The target is the bacterial iron-sulfur cluster assembly protein CyaY.

Target sequence: MNSSEFNQKIDDTLLVIEDAIEALIQETDMDLDYETSSGILTISLGAGGKLILNRQAPVQQLWLAAKSGGYHLDWKNDDWYSDRDHESLHDLFNRVFTEQTGIKANFQFDY

Starting minibinder: SKLTEAEREIARQEVRLYLLVQDPEMKEKYAELILNDLNQGADEEQQEQYREIVYEVLEEVKNQ

Predicted structure:
Amino acid sequence: MNSSEFNQKIDDTLLVIEDAIEALIQETDMDLDYETSSGILTISLGAGGKLILNRQAPVQQLWLAAKSGGYHLDWKNDDWYSDRDHESLHDLFNRVFTEQTGIKANFQFDY
Amino acid sequence: SKLTEAEREIARQEVRLYLLVQDPEMKEKYAELILNDLNQGADEEQQEQYREIVYEVLEEVKNQ
């Protein structure tokens, strides 16, 4: 994947996640917020702390930081995937969101 | 052996993101935890470099 394709895929991915968080803010009383600055998406989970997503262009990865650890995802087979954890971004995000908020997440991302 | 410049930059960003998500009061504790994780499989020289990276980043994050 060239740099242009990578940046576009990252931009699309972050927008999809932002839209999902925005929908949840509008539909529930959860104490959620998000902010994108300098290509870093920070999601505030109230008492649950934070999740941070960041592009890592030199290695063409999407990184997700959660209280449980840092996760590195590669774009493979039309999906973001962690070889280390054998886990898609979809499964990872729902898992860490649930762990940090205590509320079962069921986000569905289409990127 | 020494970490390459690219390896150092990757480690720095990993440490930065991990510490940013932790509660302010716990950042020092989690700095030691991520250092222990980075040191797995690292030789003595690389461990010294990781320690320098972790504490440099800790100070940066504490000042934000």

All structures and binding outcomes here are computed predictions, not measurements.

## Candidate 1: Glu14

The binder's glutamate 14, which rests against target Trp63 from helix 1, changes to valine. What this produces is much weaker predicted binding. The binder no longer has a reliable placement, perhaps because a short, branched hydrocarbon supplies neither glutamate's reach nor its polar tip. Glu14 stays.

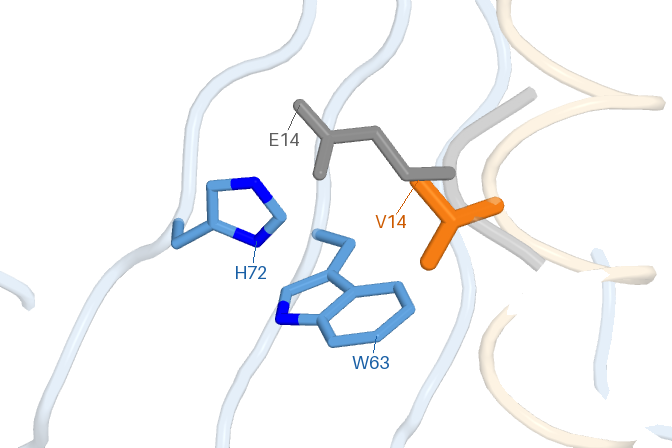
Glutamate 14 (gray) to valine (orange), with target Trp63 and His72 in blue. These views use one predicted model apiece and draw its polar contacts as dashes; the discussion ignores those that don't recur across predictions.

## Candidate 2: Val21

Valine 21 to isoleucine enlarges a helix 1 residue nestled among target Lys50, Ile52, Ala65 and Ala66. From what the model says, this likely has little effect on binding. Isoleucine keeps those partners, suggesting room for an extra carbon. Binder Ile10 trades target Trp63 for Pro58 and Val59, and binder Gln13 gains a hydrogen bond to target Asn54. Valine is retained.

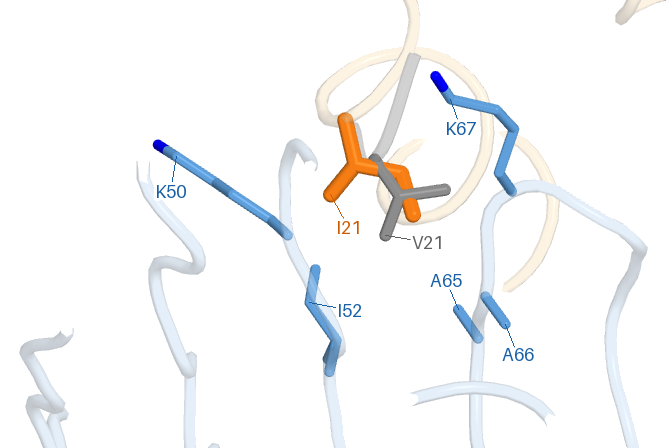
Valine 21 to isoleucine, with target Lys50, Ile52, Ala65 and Ala66.

## Candidate 3: Leu17

Leucine 17, which meets target Asn54 from helix 1, changes to tryptophan. With this substitution, the binder is predicted to grip the target far worse. Its position becomes uncertain, possibly because the fused rings are too broad for this site. The substitution is dropped.

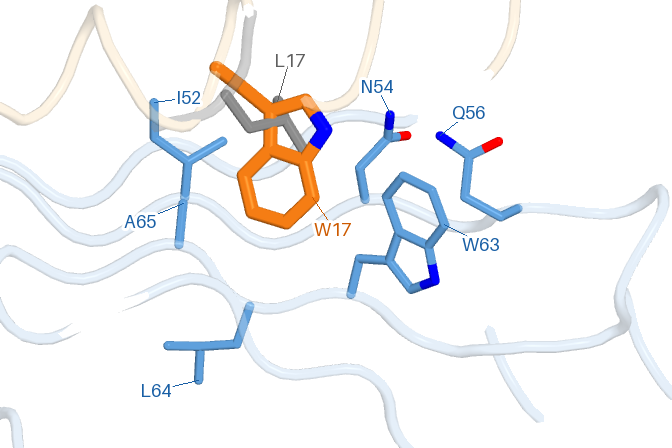
Leucine 17 to tryptophan, with target Ile52, Asn54 and Trp63.

## Candidate 4: Gln22

Glutamine 22 to tyrosine alters a binder loop residue that only grazes target Ala66 and Lys67. The variant is expected to be far less able to bind. No dependable bound arrangement emerges. The loop may need a flexible polar side chain rather than a rigid ring, and Gln22 stays.

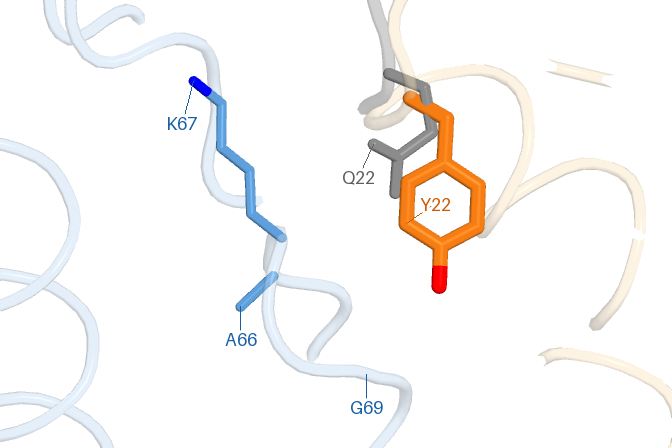
Glutamine 22 to tyrosine, with target Ala66, Lys67 and Gly69.

## Candidate 5: Val21

Valine 21 to tryptophan puts a large aromatic where the binder meets target Lys50, Ile52, Ala65 and Ala66. The result is weaker computed binding. The model cannot place the binder with confidence, and tryptophan probably overfills the space. Valine remains.

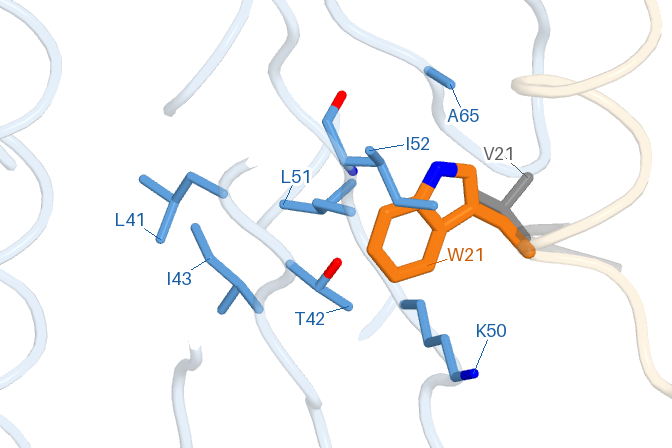
Valine 21 to tryptophan, laid onto the earlier design's pose, with target Lys50, Leu51, Ile52 and Ala65.

## Candidate 6: Gln13

Glutamine 13 to lysine adds positive charge where helix 1 brushes target Asn54, Gln56 and Trp63. According to the model, this likely diminishes binding. The docking is too uncertain to yield contacts, though a neutral amide may suit these neighbors better than a charge. Gln13 is kept.

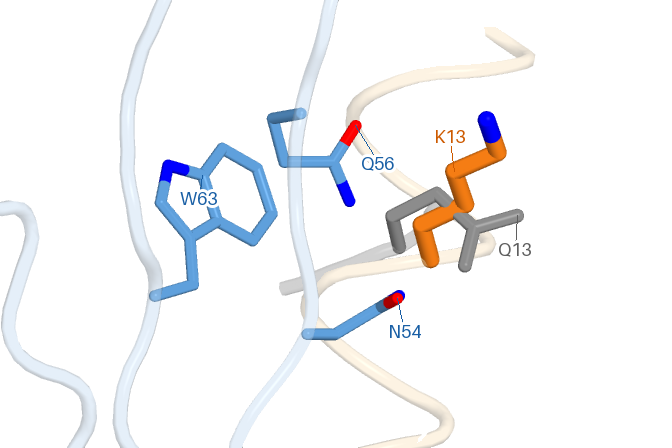
Glutamine 13 to lysine, with target Asn54, Gln56 and Trp63.

## Candidate 7: Leu17

Leucine 17 to valine shortens the binder side chain lying against target Asn54. With valine, the modelled grip is worse. No well-defined complex results, plausibly because valine falls short of the target's strands. The starting sequence is still the best design so far.

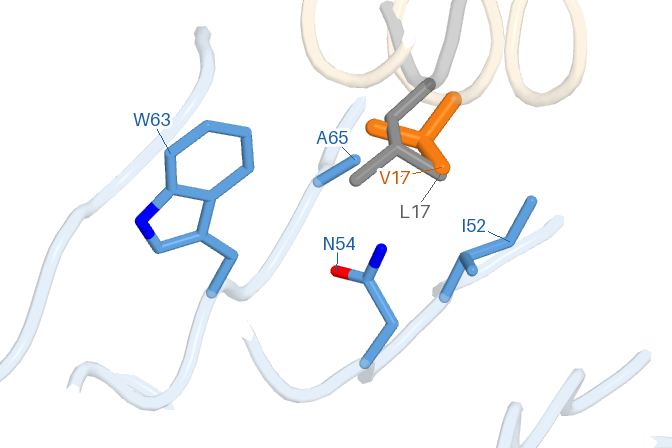
Leucine 17 to valine, with target Ile52, Asn54, Trp63 and Ala65.

## Candidate 8: Tyr18

Tyrosine 18 to phenylalanine removes the hydroxyl from a helix 1 ring that covers target Gly69. The variant is predicted to be better able to bind. The ring still lies on Gly69, whose lack of a side chain leaves the backbone accessible. The hydroxyl may have been shedding water without gaining a partner. Phe18 is carried forward.

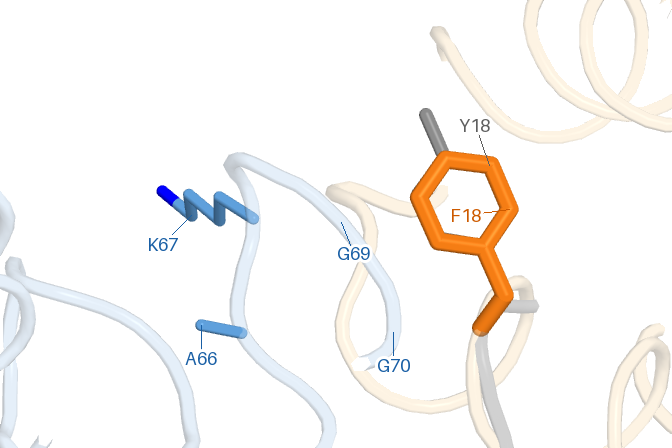
Tyrosine 18 to phenylalanine, with target Ala66, Lys67, Gly69 and Gly70.

## Candidate 9: Val21

In the Phe18 design, valine 21 to phenylalanine replaces the residue touching target Lys50, Ile52, Ala65 and Ala66. What this produces is weaker predicted binding. The ring keeps only Lys50 and Ile52, and the binder shifts, apparently to accommodate the bulk.

Binder Ile10 gains target Gln56 and Val59, and binder Leu17 moves from target Asn54 to Ile40. Binder Leu20 leaves target Ile52, while binder Gln22 loses a hydrogen bond to the target's Lys67 backbone. Valine stays.

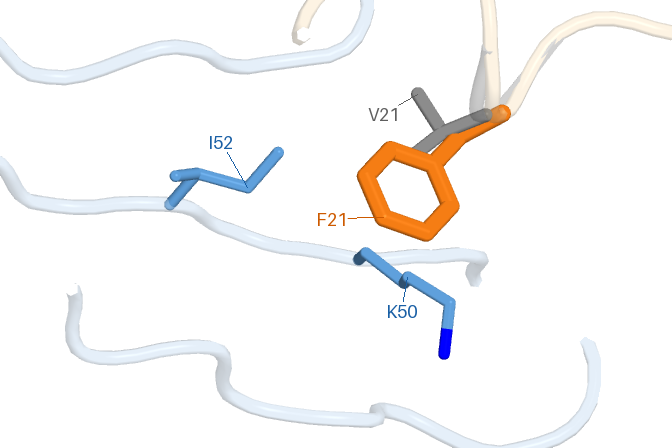
Valine 21 to phenylalanine, with the old binder laid onto the new pose beside target Lys50 and Ile52.

## Candidate 10: Val15

Valine 15 to alanine trims a helix 1 residue with no lasting target contact. The model suggests this likely reduces binding. Alanine makes no consistent contact either, so the interface does not explain the loss. Val15 remains.

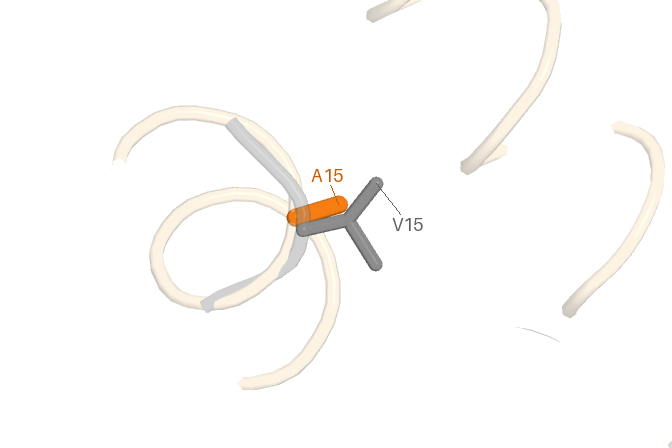
Valine 15 to alanine, with no target residue close enough to draw.

## Candidate 11: Leu33

Leucine 33 to lysine puts a charge on helix 2, at a position that does not regularly touch the target. With lysine, the binder is expected to grip better. Lys33 also lacks a stable target partner, so the contacts leave the gain unexplained. It joins Phe18 in the best design so far.

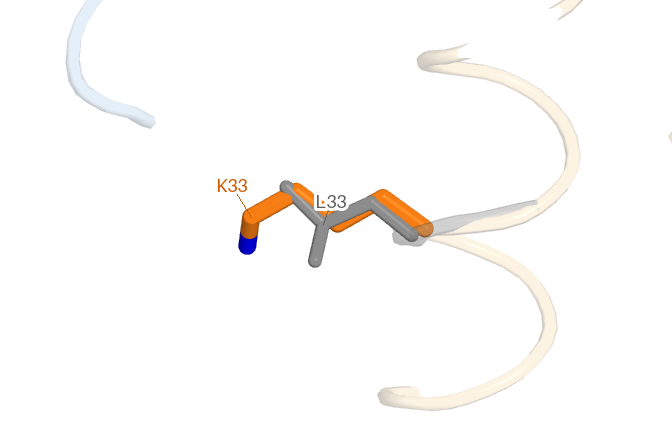
Leucine 33 to lysine, with no target residue near enough to show.

## Candidate 12: Glu14

Glutamate 14 to phenylalanine swaps the binder's acid beside target Trp63 for a ring. This variant is predicted to be much less able to bind. Phenylalanine touches target Trp63, Leu64, Ala65 and Gly70, but the binder moves.

Binder Ile10 exchanges target Trp63 for Gln56 and Pro58, and binder Gln13 reaches target Ile40. Binder Leu17 and Leu20 lose target Asn54 and Ile52, respectively. The added packing seems not to compensate for the missing carboxylate and displaced helix. Glu14 is kept.

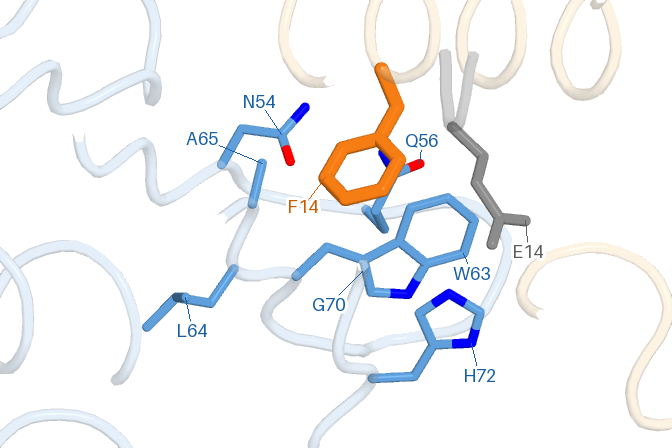
Glutamate 14 to phenylalanine, with target Trp63, Leu64, Ala65 and Gly70.

## Candidate 13: Glu14

Glutamate 14 to glycine removes the binder side chain resting on target Trp63. The result is far weaker computed binding. Glycine hardly reaches Trp63 and may also loosen the helix. Since valine and phenylalanine fare badly too, glutamate's combination of length and charge probably matters. It stays.

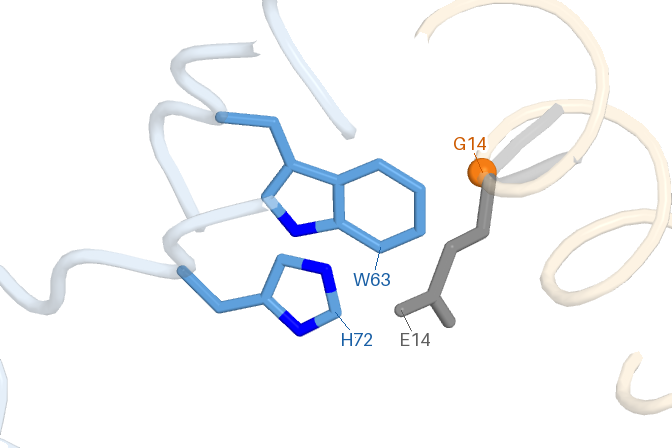
Glutamate 14 to glycine, with target Trp63 and His72.

## Candidate 14: Val21

Valine 21 to tyrosine brings a hydroxyl-bearing ring to the binder's contact with target Lys50, Ile52, Ala65 and Ala66. From what the model says, this likely diminishes binding greatly. No trustworthy placement is found. As with the other aromatics here, crowding is the probable cause, and valine is retained.

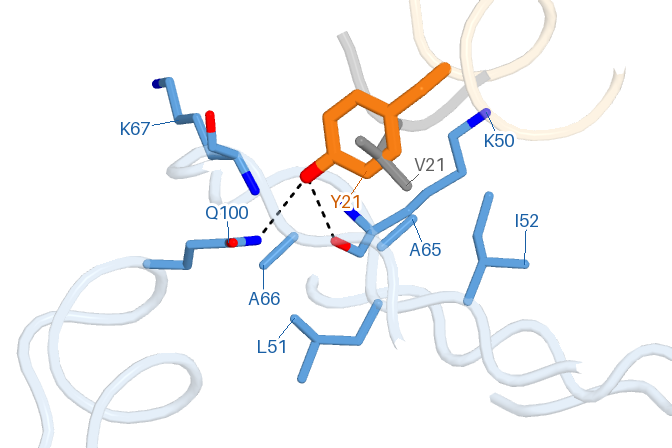
Valine 21 to tyrosine, with target Lys50, Ile52, Ala65 and Ala66.

## Candidate 15: Ile10

Isoleucine 10 to threonine makes a helix 1 contact with target Trp63 smaller and more polar. With threonine, the predicted grip is about the same. The contact persists, suggesting that a smaller branched side chain suffices. Ile10 remains.

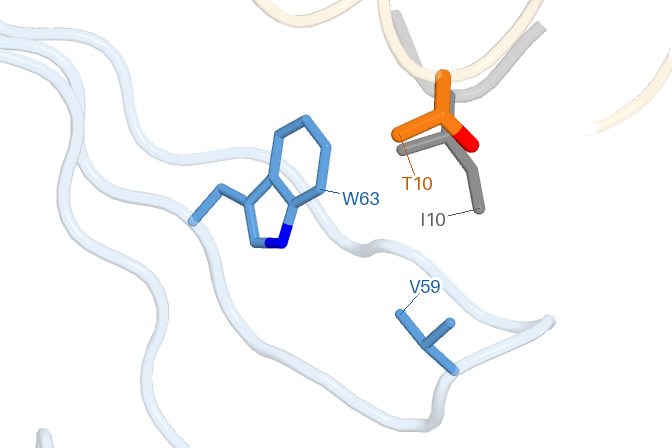
Isoleucine 10 to threonine, with target Val59 and Trp63.

## Candidate 16: Leu17

Leucine 17 to tyrosine replaces a residue that touches target Ile52, Asn54 and Trp63 in the best design so far. The variant is expected to be better able to bind. Tyrosine keeps Ile52 and Asn54 and trades Trp63 for target Ile40, while binder Glu14 gains a hydrogen bond to target His72. A single ring may offer the reach valine lacks without tryptophan's width, although those were tried on the starting sequence. Tyr17 is adopted.

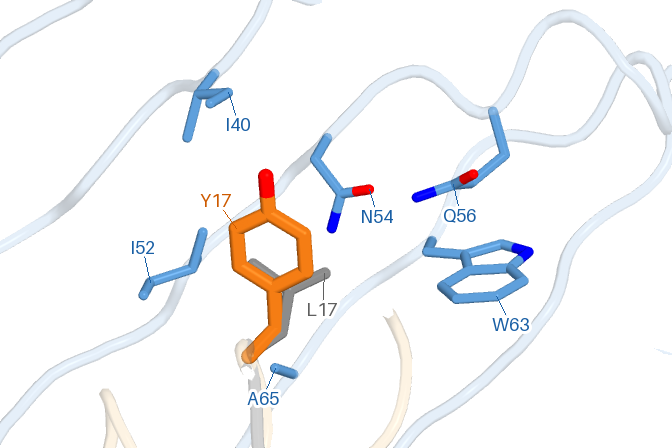
Leucine 17 to tyrosine, with target Ile40, Ile52, Asn54 and Trp63.

## What the predictions favor

The best design overall combines tyrosine 18 to phenylalanine, leucine 33 to lysine and leucine 17 to tyrosine. Its predicted binding is far better than the starting design's, and its interface is modelled with confidence.

Final sequence: SKLTEAEREIARQEVRYFLLVQDPEMKEKYAEKILNDLNQGADEEQQEQYREIVYEVLEEVKNQ

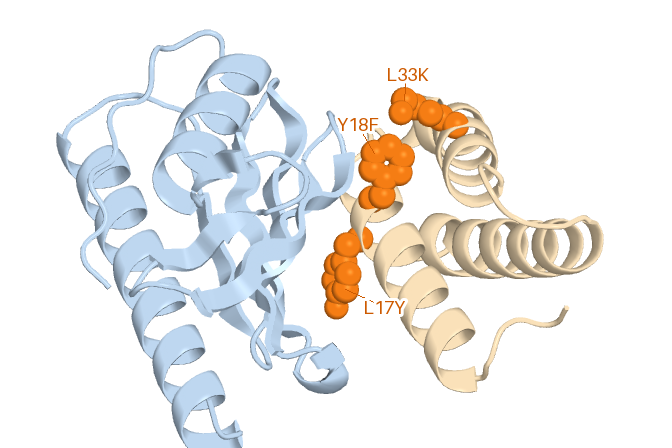
The whole final complex, with the target pale blue, the binder pale orange and the substituted side chains as orange spheres.

The predictions favor a helix laid against CyaY's strands, anchored by binder positions 14, 17, 18 and 21. They prefer glutamate at 14, resting on target Trp63 and hydrogen bonding to His72, and tyrosine at 17, spanning target Ile40, Ile52 and Asn54. Phenylalanine suits 18, over target Gly69. Position 21 calls for valine or isoleucine among target Lys50, Ile52, Ala65 and Ala66.

Around this core, binder Ile10 and Gln13 meet target Trp63, with threonine tolerated at 10, and binder Leu20 covers target Ile52. Target Lys67 forms a backbone hydrogen bond with binder Gln22 and a salt bridge with binder Asp23. Binder Val15 and Lys33 are favored for reasons the contacts do not reveal.

In the binder, the predictions argue against aromatics at 21, replacing Glu14 with a hydrophobic residue or glycine, valine or tryptophan at 17, lysine at 13, alanine at 15 and tyrosine at 22.